The target, Immunity protein 50 of a polymorphic toxin system from Streptomycetaceae, poses a problem of mixed chemistry. Its binding site sets the hydrophobic side chains of I6, L11, W100 and L120 among the charges of K10, D12, E69 and R71, and a binder has to suit both kinds of surface at once.

All structures and binding outcomes here are computational predictions, and none has been measured. The binder is a nanobody, numbered sequentially along its chain, and each round mutates the running best and is compared with it.

Target sequence: MNAEKIEYPKLDGFANVYLEDSFVLQVKATPGYLAFDVELVLTPQHPAYHPPAPGEQACYARATIEFPEVRNLVWSGQGTPPAVDASGSKDYGGIDALFWTGSAFHLEGDWGAIDVASALPVIRLLPET

Starting nanobody: QVKLQESGGGLVQPGGSLRLSCASSVPVSSLEALGWYRQAPGKQRELVAGIYEGGRLYYADSVKGRFTISRDDAKNTVFLQMNSLTTEDTAVYYCNARYLSDDTLRQYWGQGTQVTVSS

Here is the predicted structure of the unmutated complex.
């Protein structure tokens, strides 16, 4: 059976985030392991939502997006240099696509494209300091 | 909600065989993915075998040629045939399924069945 792709808002735990407008701060990929450090955009329906801070366009929360139990990982365009904003900070852009293909997850962004065979990804909000 | 119940574990000598079963509360034909995982004491849980889109099969290298995953749609059951067992196969074996329900893809786990390979 060829299932249609299942876009990230339909993945458990992903309904109340907006990945395309989030900022990828780091992509950690090795055999067996994949995680994204992100400044995650939350929608108003998210339990951790707060109104945007002064000077911010959205509600941001630091988070990791972890793909557990990686069986296979293929990263096209790995090592693409990050974009640098006017402040000189590194910016890998957002996650432009995340969907389940029926056997793996497919991700796209300015950092390249990743196909990862894993368990369902998990968003973990980081404690505020 | 998908309920998964494993059975068929037990004590077996090296070189022996076991067949694990996993009963599903929904038609197995309606699941997006099916798999058997195992977890030995002190180790991370690992995928042993899976059935994916188009009937495509996956096996971990450590079990290729010895284990066979299959399904019986009429019985709503997934099987793991384990042959030529060694002590390194000793673990709790878990059934896992991914199911699209109410427009959300979720995964579900059984409670596990113990397999012990010991002389």
């Amino acid at each position: 059976m060829n299932a249609e792709k299942i876009e990230y808002p339909k993945l458990d735990g992903f309904a109340n985030v907006y990945l395309e407008d989030s900022f990828v701060l780091q992509v950690k990929a090795t055999p067996g392991y994949l995680a994204f450090d992100v400044e995650l955009v939350l929608t108003p329906q998210h339990p951790a939502y707060h109104p945007p801070a002064p000077g911010e366009q959205a509600c941001y929360a630091r988070a990791t997006i972890e793909f557990p139990e990686v069986r296979n990982l293929v990263w096209s365009g790995q090592g693409t240099p990050p974009a640098v904003d006017a402040s000189g900070s590194k910016d890998y852009g957002g996650i432009d696509a995340l969907f389940w293909t029926g056997s793996a997850f497919h991700l796209e962004g300015d950092w390249g494209a990743i196909d990862v065979a894993s368990a369902l990804p998990v968003i973990r909000l980081l404690p505020e300091t | 909600q998908v309920k998964l119940q494993e059975s068929g574990g037990g004590l077996v000598q090296p070189g022996g065989s076991l067949r694990l079963s996993c009963a599903s509360s929904v038609p197995v034909s309606s699941l997006e993915a099916l798999g058997w995982y195992r977890q030995a004491p002190g180790k991370q849980r690992e995928l042993v075998a899976g059935i994916y889109e188009g009937g495509r099969l996956y096996y971990a290298d450590s079990v290729k040629g010895r284990f066979t995953i299959s399904r019986d749609d009429a019985k709503n059951t997934v099987f793991l045939q384990m042959n030529s067992l060694t002590t390194e196969d000793t673990a709790v074996y878990y059934c896992n399924a991914r199911y699209l329900s109410d427009d959300t893809l979720r995964q579900y786990w059984g409670q596990g069945t113990q397999v012990t390979v010991s002389s």

Round 1 brings G54E and D103Y. The binder's G54, in CDR2, grazes target M1, while its D103, in CDR3, rests against target K10. The pair is predicted to impair binding. The variant cannot be placed reliably, so its contacts are unknown. Removing an acid beside a lysine could be costly, but so could replacing a flexible glycine.

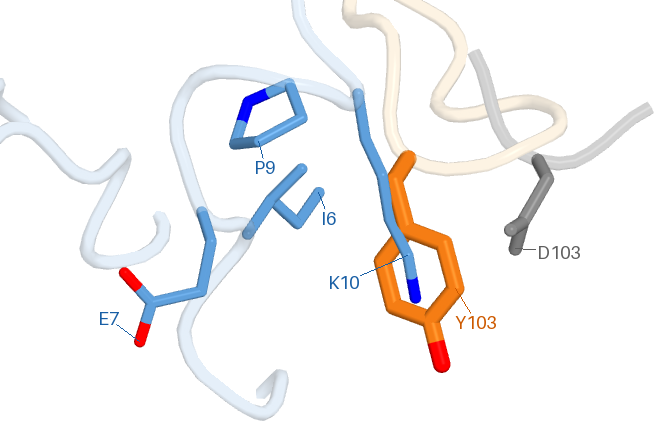
D103Y overlaid on the earlier pose near target I6 and K10, with the old side chain gray, the new one orange and target residues blue. Throughout, dashed lines are the polar contacts of just the one model drawn; only those that persist from model to model count as bonds in the text.

Round 2 combines G54D, at the same glycine, with R98Q. The binder's R98, in CDR3, lies against target W100 and A119 and hydrogen-bonds to the backbone of S118. This variant ranks worse, and its binding mode is uncertain. Glutamine may cover less of the tryptophan than arginine does, though G54D could also be responsible.

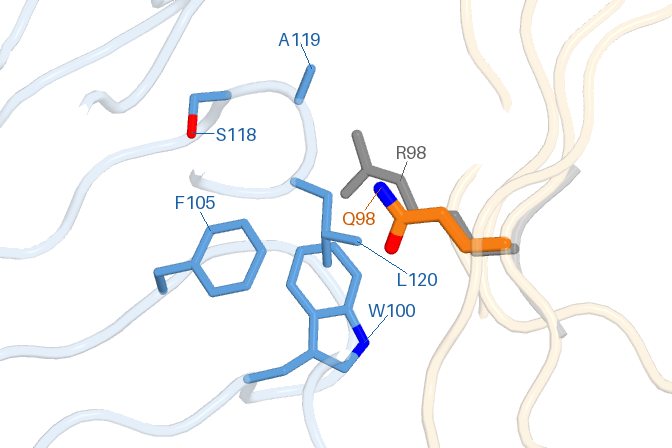
R98Q beside target W100, S118 and A119.

Round 3 makes a single mutation, Y58F, at a CDR2 tyrosine that leans on target R71. The calculation disfavors it and offers no dependable pose. Only a hydroxyl is removed, and it has no modelled hydrogen bond to the target, so the contacts leave this result unexplained.

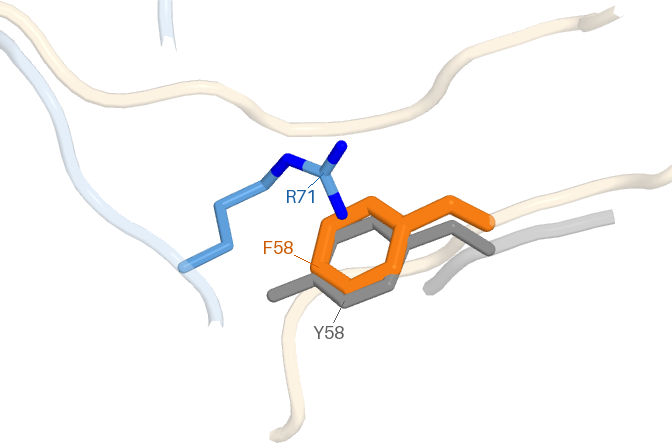
Y58F next to target R71.

In round 4 the mutations are Y52S and E53Q, both in CDR2. Y52 hydrogen-bonds to target R71 and touches both it and S103, while E53 meets target G102. The variant is predicted to bind worse. No trustworthy structure emerges, but serine would plausibly leave a gap where the ring sat. The effect of neutralizing E53 cannot be separated out.

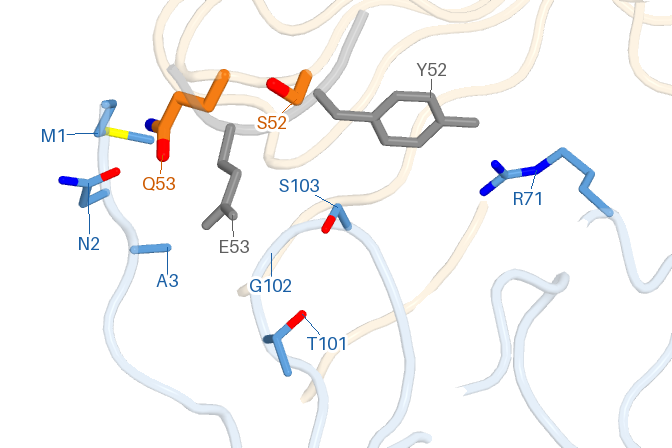
Y52S and E53Q laid onto the earlier pose, with target R71, G102 and S103.

Round 5 tries G55F and D103P. The binder's G55 has no lasting contact with the target, and its D103 is the neighbor of target K10. Together they are predicted to destabilize the complex, and the pose is unresolved. As in round 1, a CDR2 glycine and the aspartate go together, so either loss may matter. Proline could also constrain the CDR3 backbone.

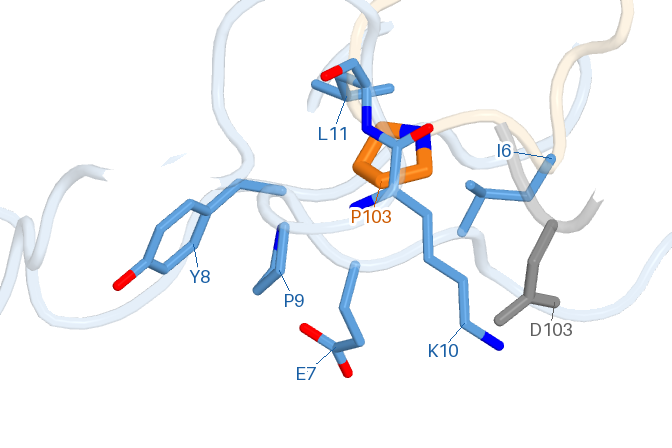
D103P superposed on the earlier pose near target P9, K10 and L11.

Round 6 pairs A33Y with T104E. The binder's A33, in CDR1, brushes target W100, and its T104 sits against target D12. The result ranks worse, with no reliable geometry to inspect. A glutamate could be repelled by D12, and a tyrosine could crowd W100.

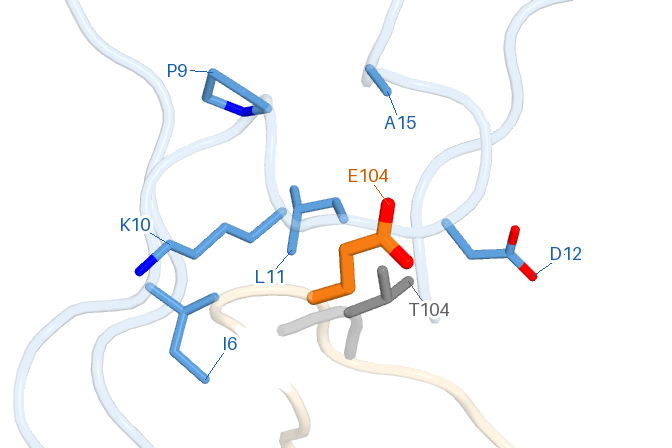
T104E shown on the earlier pose, near target K10, L11 and D12.

Round 7 tests R98F alone, replacing the arginine that contacts target W100 and A119 and hydrogen-bonds to S118. It is predicted to improve binding greatly and becomes the running best. F98 gives up the hydrogen bond, keeps W100 and A119, and also reaches target L120. These neighbors are largely nonpolar, so a phenyl ring probably fits them well while sparing the cost of partly burying a charge.

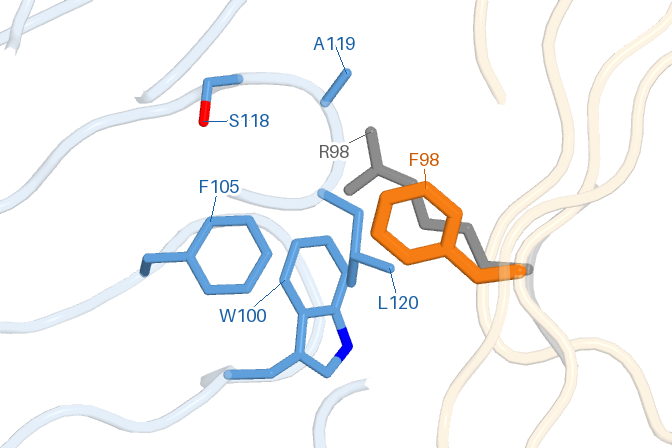
R98F among target W100, A119 and L120.

Round 8 introduces Y52R. In the running best, Y52 hydrogen-bonds to target R71 and lies against R71, W100 and S103. The mutation is predicted to impair binding. R52 still touches S103 but loses W100 and brings a positive charge close to R71, so repulsion is a likely cause. New contacts from the binder's E32, L34 and I51 to the target's N-terminus apparently do not compensate.

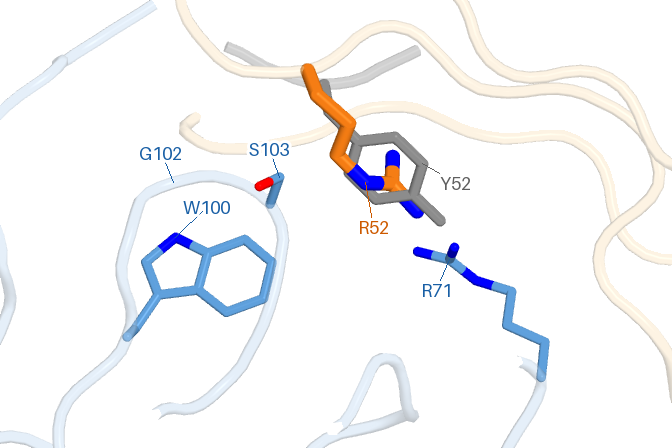
Y52R with target R71, W100 and S103.

Round 9 puts a larger ring in place of the same tyrosine, with Y52W. The calculation disfavors it. W52 retains target R71 and S103 but loses the hydrogen bond and the contact with target W100. Elsewhere, the binder's R56 no longer hydrogen-bonds to target S103, and its L105 parts from target L120. The indole may be too bulky to sit here without shifting its neighbors.

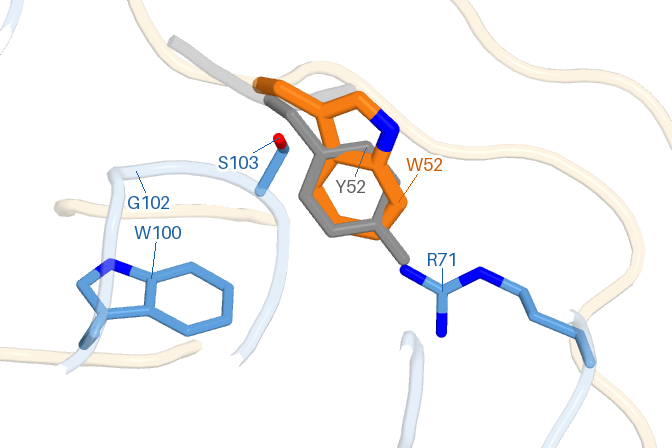
Y52W alongside target R71, W100 and S103.

Round 10 makes Y52D and F98L, replacing two rings that both touch target W100, one also meeting R71 and S103, the other A119 and L120. The variant is predicted to bind far worse. The nanobody adopts a different pose, with D52 making no steady contact and L98 lying against target A29, T30 and P31. Losing both rings may leave too little to hold the original arrangement.

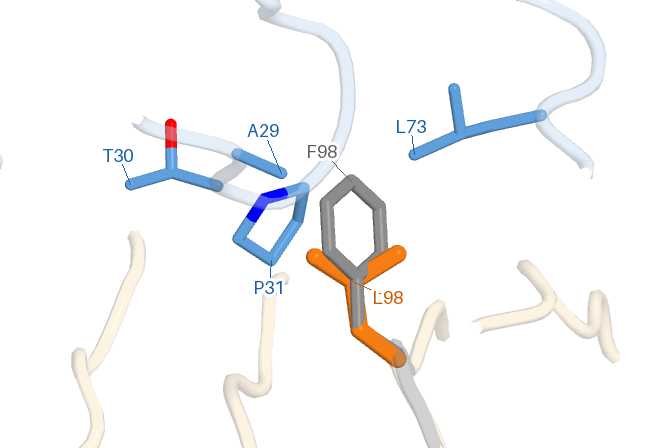
F98L near target A29, T30 and P31, with the old binder laid onto the new pose.

Round 11 combines F98W with L100K. The binder's F98 covers target W100, A119 and L120, and its L100 only skims target I6. This pair ranks far worse, and no convincing placement is found. Tryptophan may overfill the space at 98, or lysine may sit poorly beside a hydrophobic isoleucine.

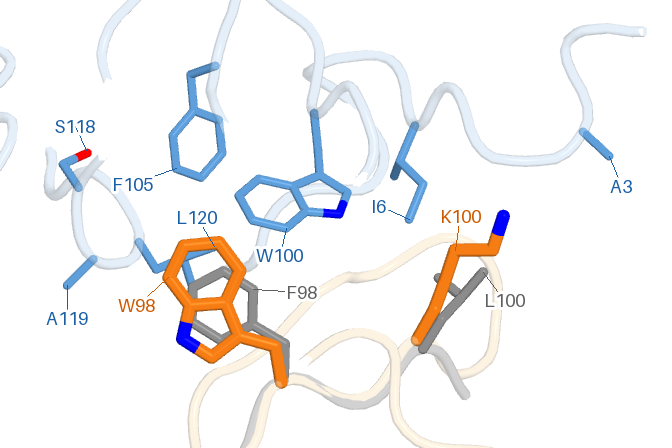
F98W and L100K overlaid on the earlier pose, with target I6, W100, A119 and L120.

Round 12 brings L31A and Y52F. The binder's L31 has no persistent target contact, while Y52 touches target R71, W100 and S103 and hydrogen-bonds to R71. The calculation favors the pair, and both join the running best. A31 stays off the target, and F52 keeps W100 and S103 but lets go of R71. The binder's R45 settles against target E69 and its L100 against I6, while its L105 loses L120. The ring at 52 seems to matter more than its hydroxyl, although the gain could come from an indirect effect of L31A.

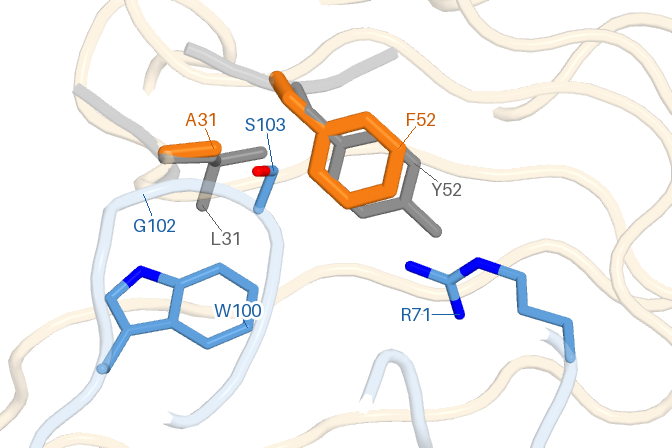
Y52F and L31A, with target R71, W100 and S103.

Round 13 tries E32N and L100F, at two binder residues that both rest on target I6. They are predicted to stabilize the complex and are carried forward. F100 spans target I6 and K10, while N32 lightly touches I6, W100 and G102. The binder's F52 now meets target R71, and E53 gains a hydrogen bond to target W100. A broader ring and one less charge beside I6 could each help, and neither is tested alone.

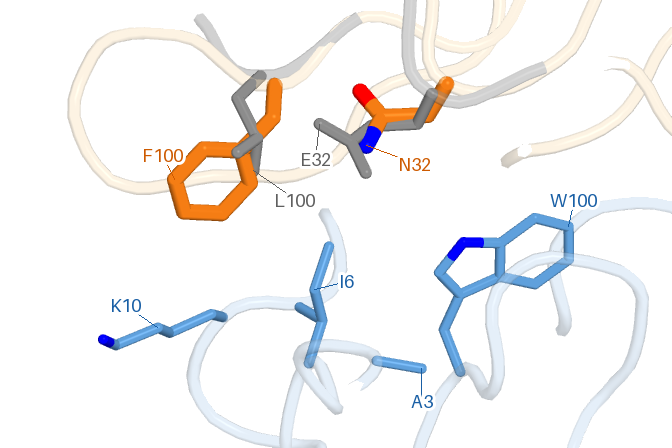
E32N and L100F near target I6, K10 and W100.

Round 14 makes Y58L, at the tyrosine lying against target R71. The variant ranks worse. L58 makes only glancing contact with R71, and the hydrogen bond from the binder's E53 to target W100 disappears. A flat ring probably suits arginine better than a branched chain does, but since Y58F was also disfavored, the ring alone seems insufficient.

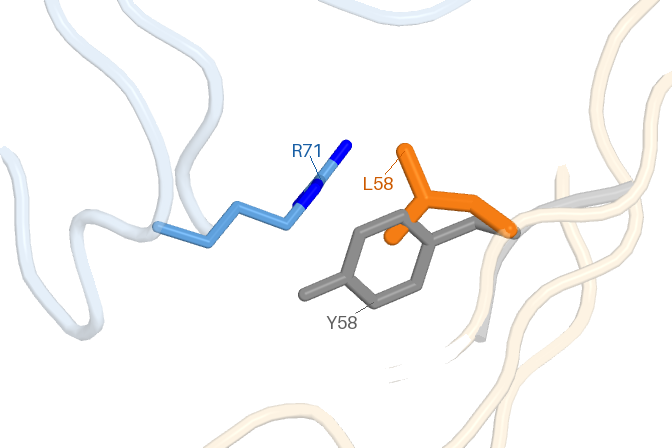
Y58L beside target R71.

Round 15 pairs N32D with L105M. The binder's N32 is in light contact with target I6, W100 and G102. Its L105 nestles among target I6, L11 and W100, with backbone hydrogen bonds to K10 and D12. The mutations are predicted to impair binding severely, and the pose becomes uncertain. Aspartate returns a charge to a fairly nonpolar spot, and flexible methionine may fit less snugly than leucine. Either could be responsible.

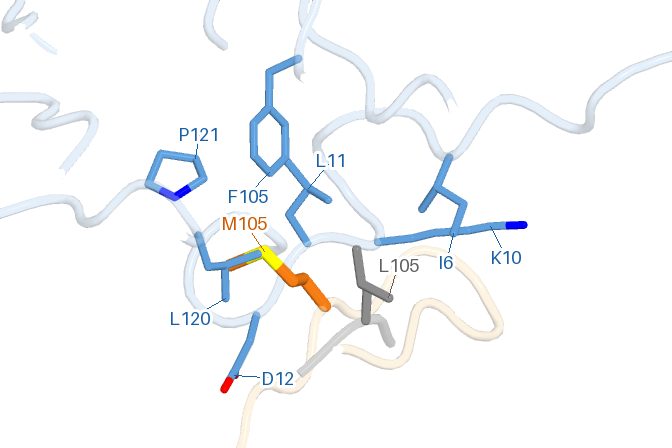
L105M laid onto the earlier pose among target I6, L11 and L120.

Round 16 tests R56W and F98N. The binder's R56 hydrogen-bonds to target S103, and F98 lies against target W100, A119 and L120. The calculation strongly disfavors the pair and yields no credible pose. A small polar asparagine would probably leave the hydrophobic patch uncovered, and tryptophan may not preserve the bond to S103.

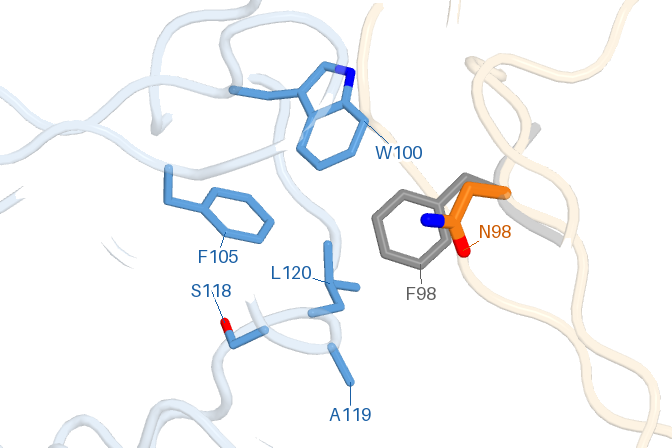
F98N superposed on the earlier pose, with target W100, A119 and L120.

The best design overall is the one from round 13, carrying L31A, E32N, Y52F, R98F and L100F. It is predicted to bind far better than the starting nanobody, and its interface is modelled with confidence.

Final nanobody: QVKLQESGGGLVQPGGSLRLSCASSVPVSSANALGWYRQAPGKQRELVAGIFEGGRLYYADSVKGRFTISRDDAKNTVFLQMNSLTTEDTAVYYCNAFYFSDDTLRQYWGQGTQVTVSS

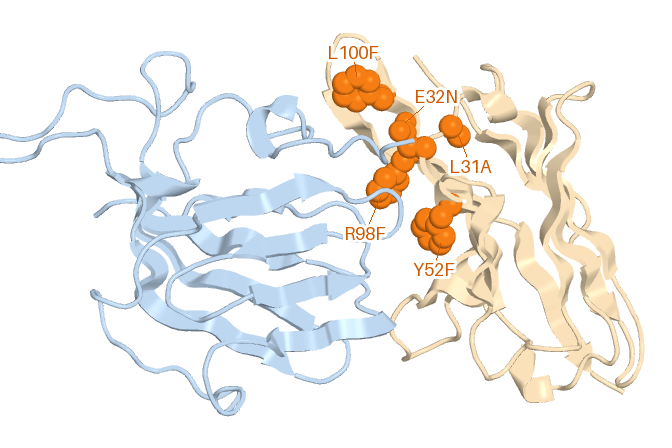
The whole final complex, with the target pale blue, the binder pale orange and the side chains that differ from the start as orange spheres.

For this target, the predictions favor nonpolar side chains gathered around its W100. The clearest case is phenylalanine at binder position 98, which also covers target A119 and L120. Binder position 52 does best with a phenyl-sized ring between target R71, W100 and S103, and position 58 with tyrosine against R71. Binder L105 lies among target I6, L11 and W100, with its backbone bonded to K10 and D12. Phenylalanine at binder position 100 and neutral asparagine at 32 are favored as a pair near target I6.

Polar contacts complete the modelled interface, although none is tested in isolation. The binder's R45, D103 and R106 form salt bridges with target E69, K10 and D12, respectively. Its E53 hydrogen-bonds to target W100 and G102, R56 to S103, and Q107 to the backbone of L120.

The predictions argue against arginine or tryptophan at binder position 52, and against phenylalanine or leucine at 58. With less certainty, because the mutations came in pairs, they also discourage small polar residues at 52, replacing the binder's F98, D103 or L105, altering its CDR2 glycines, and placing a charge beside target I6 or an acid beside target D12.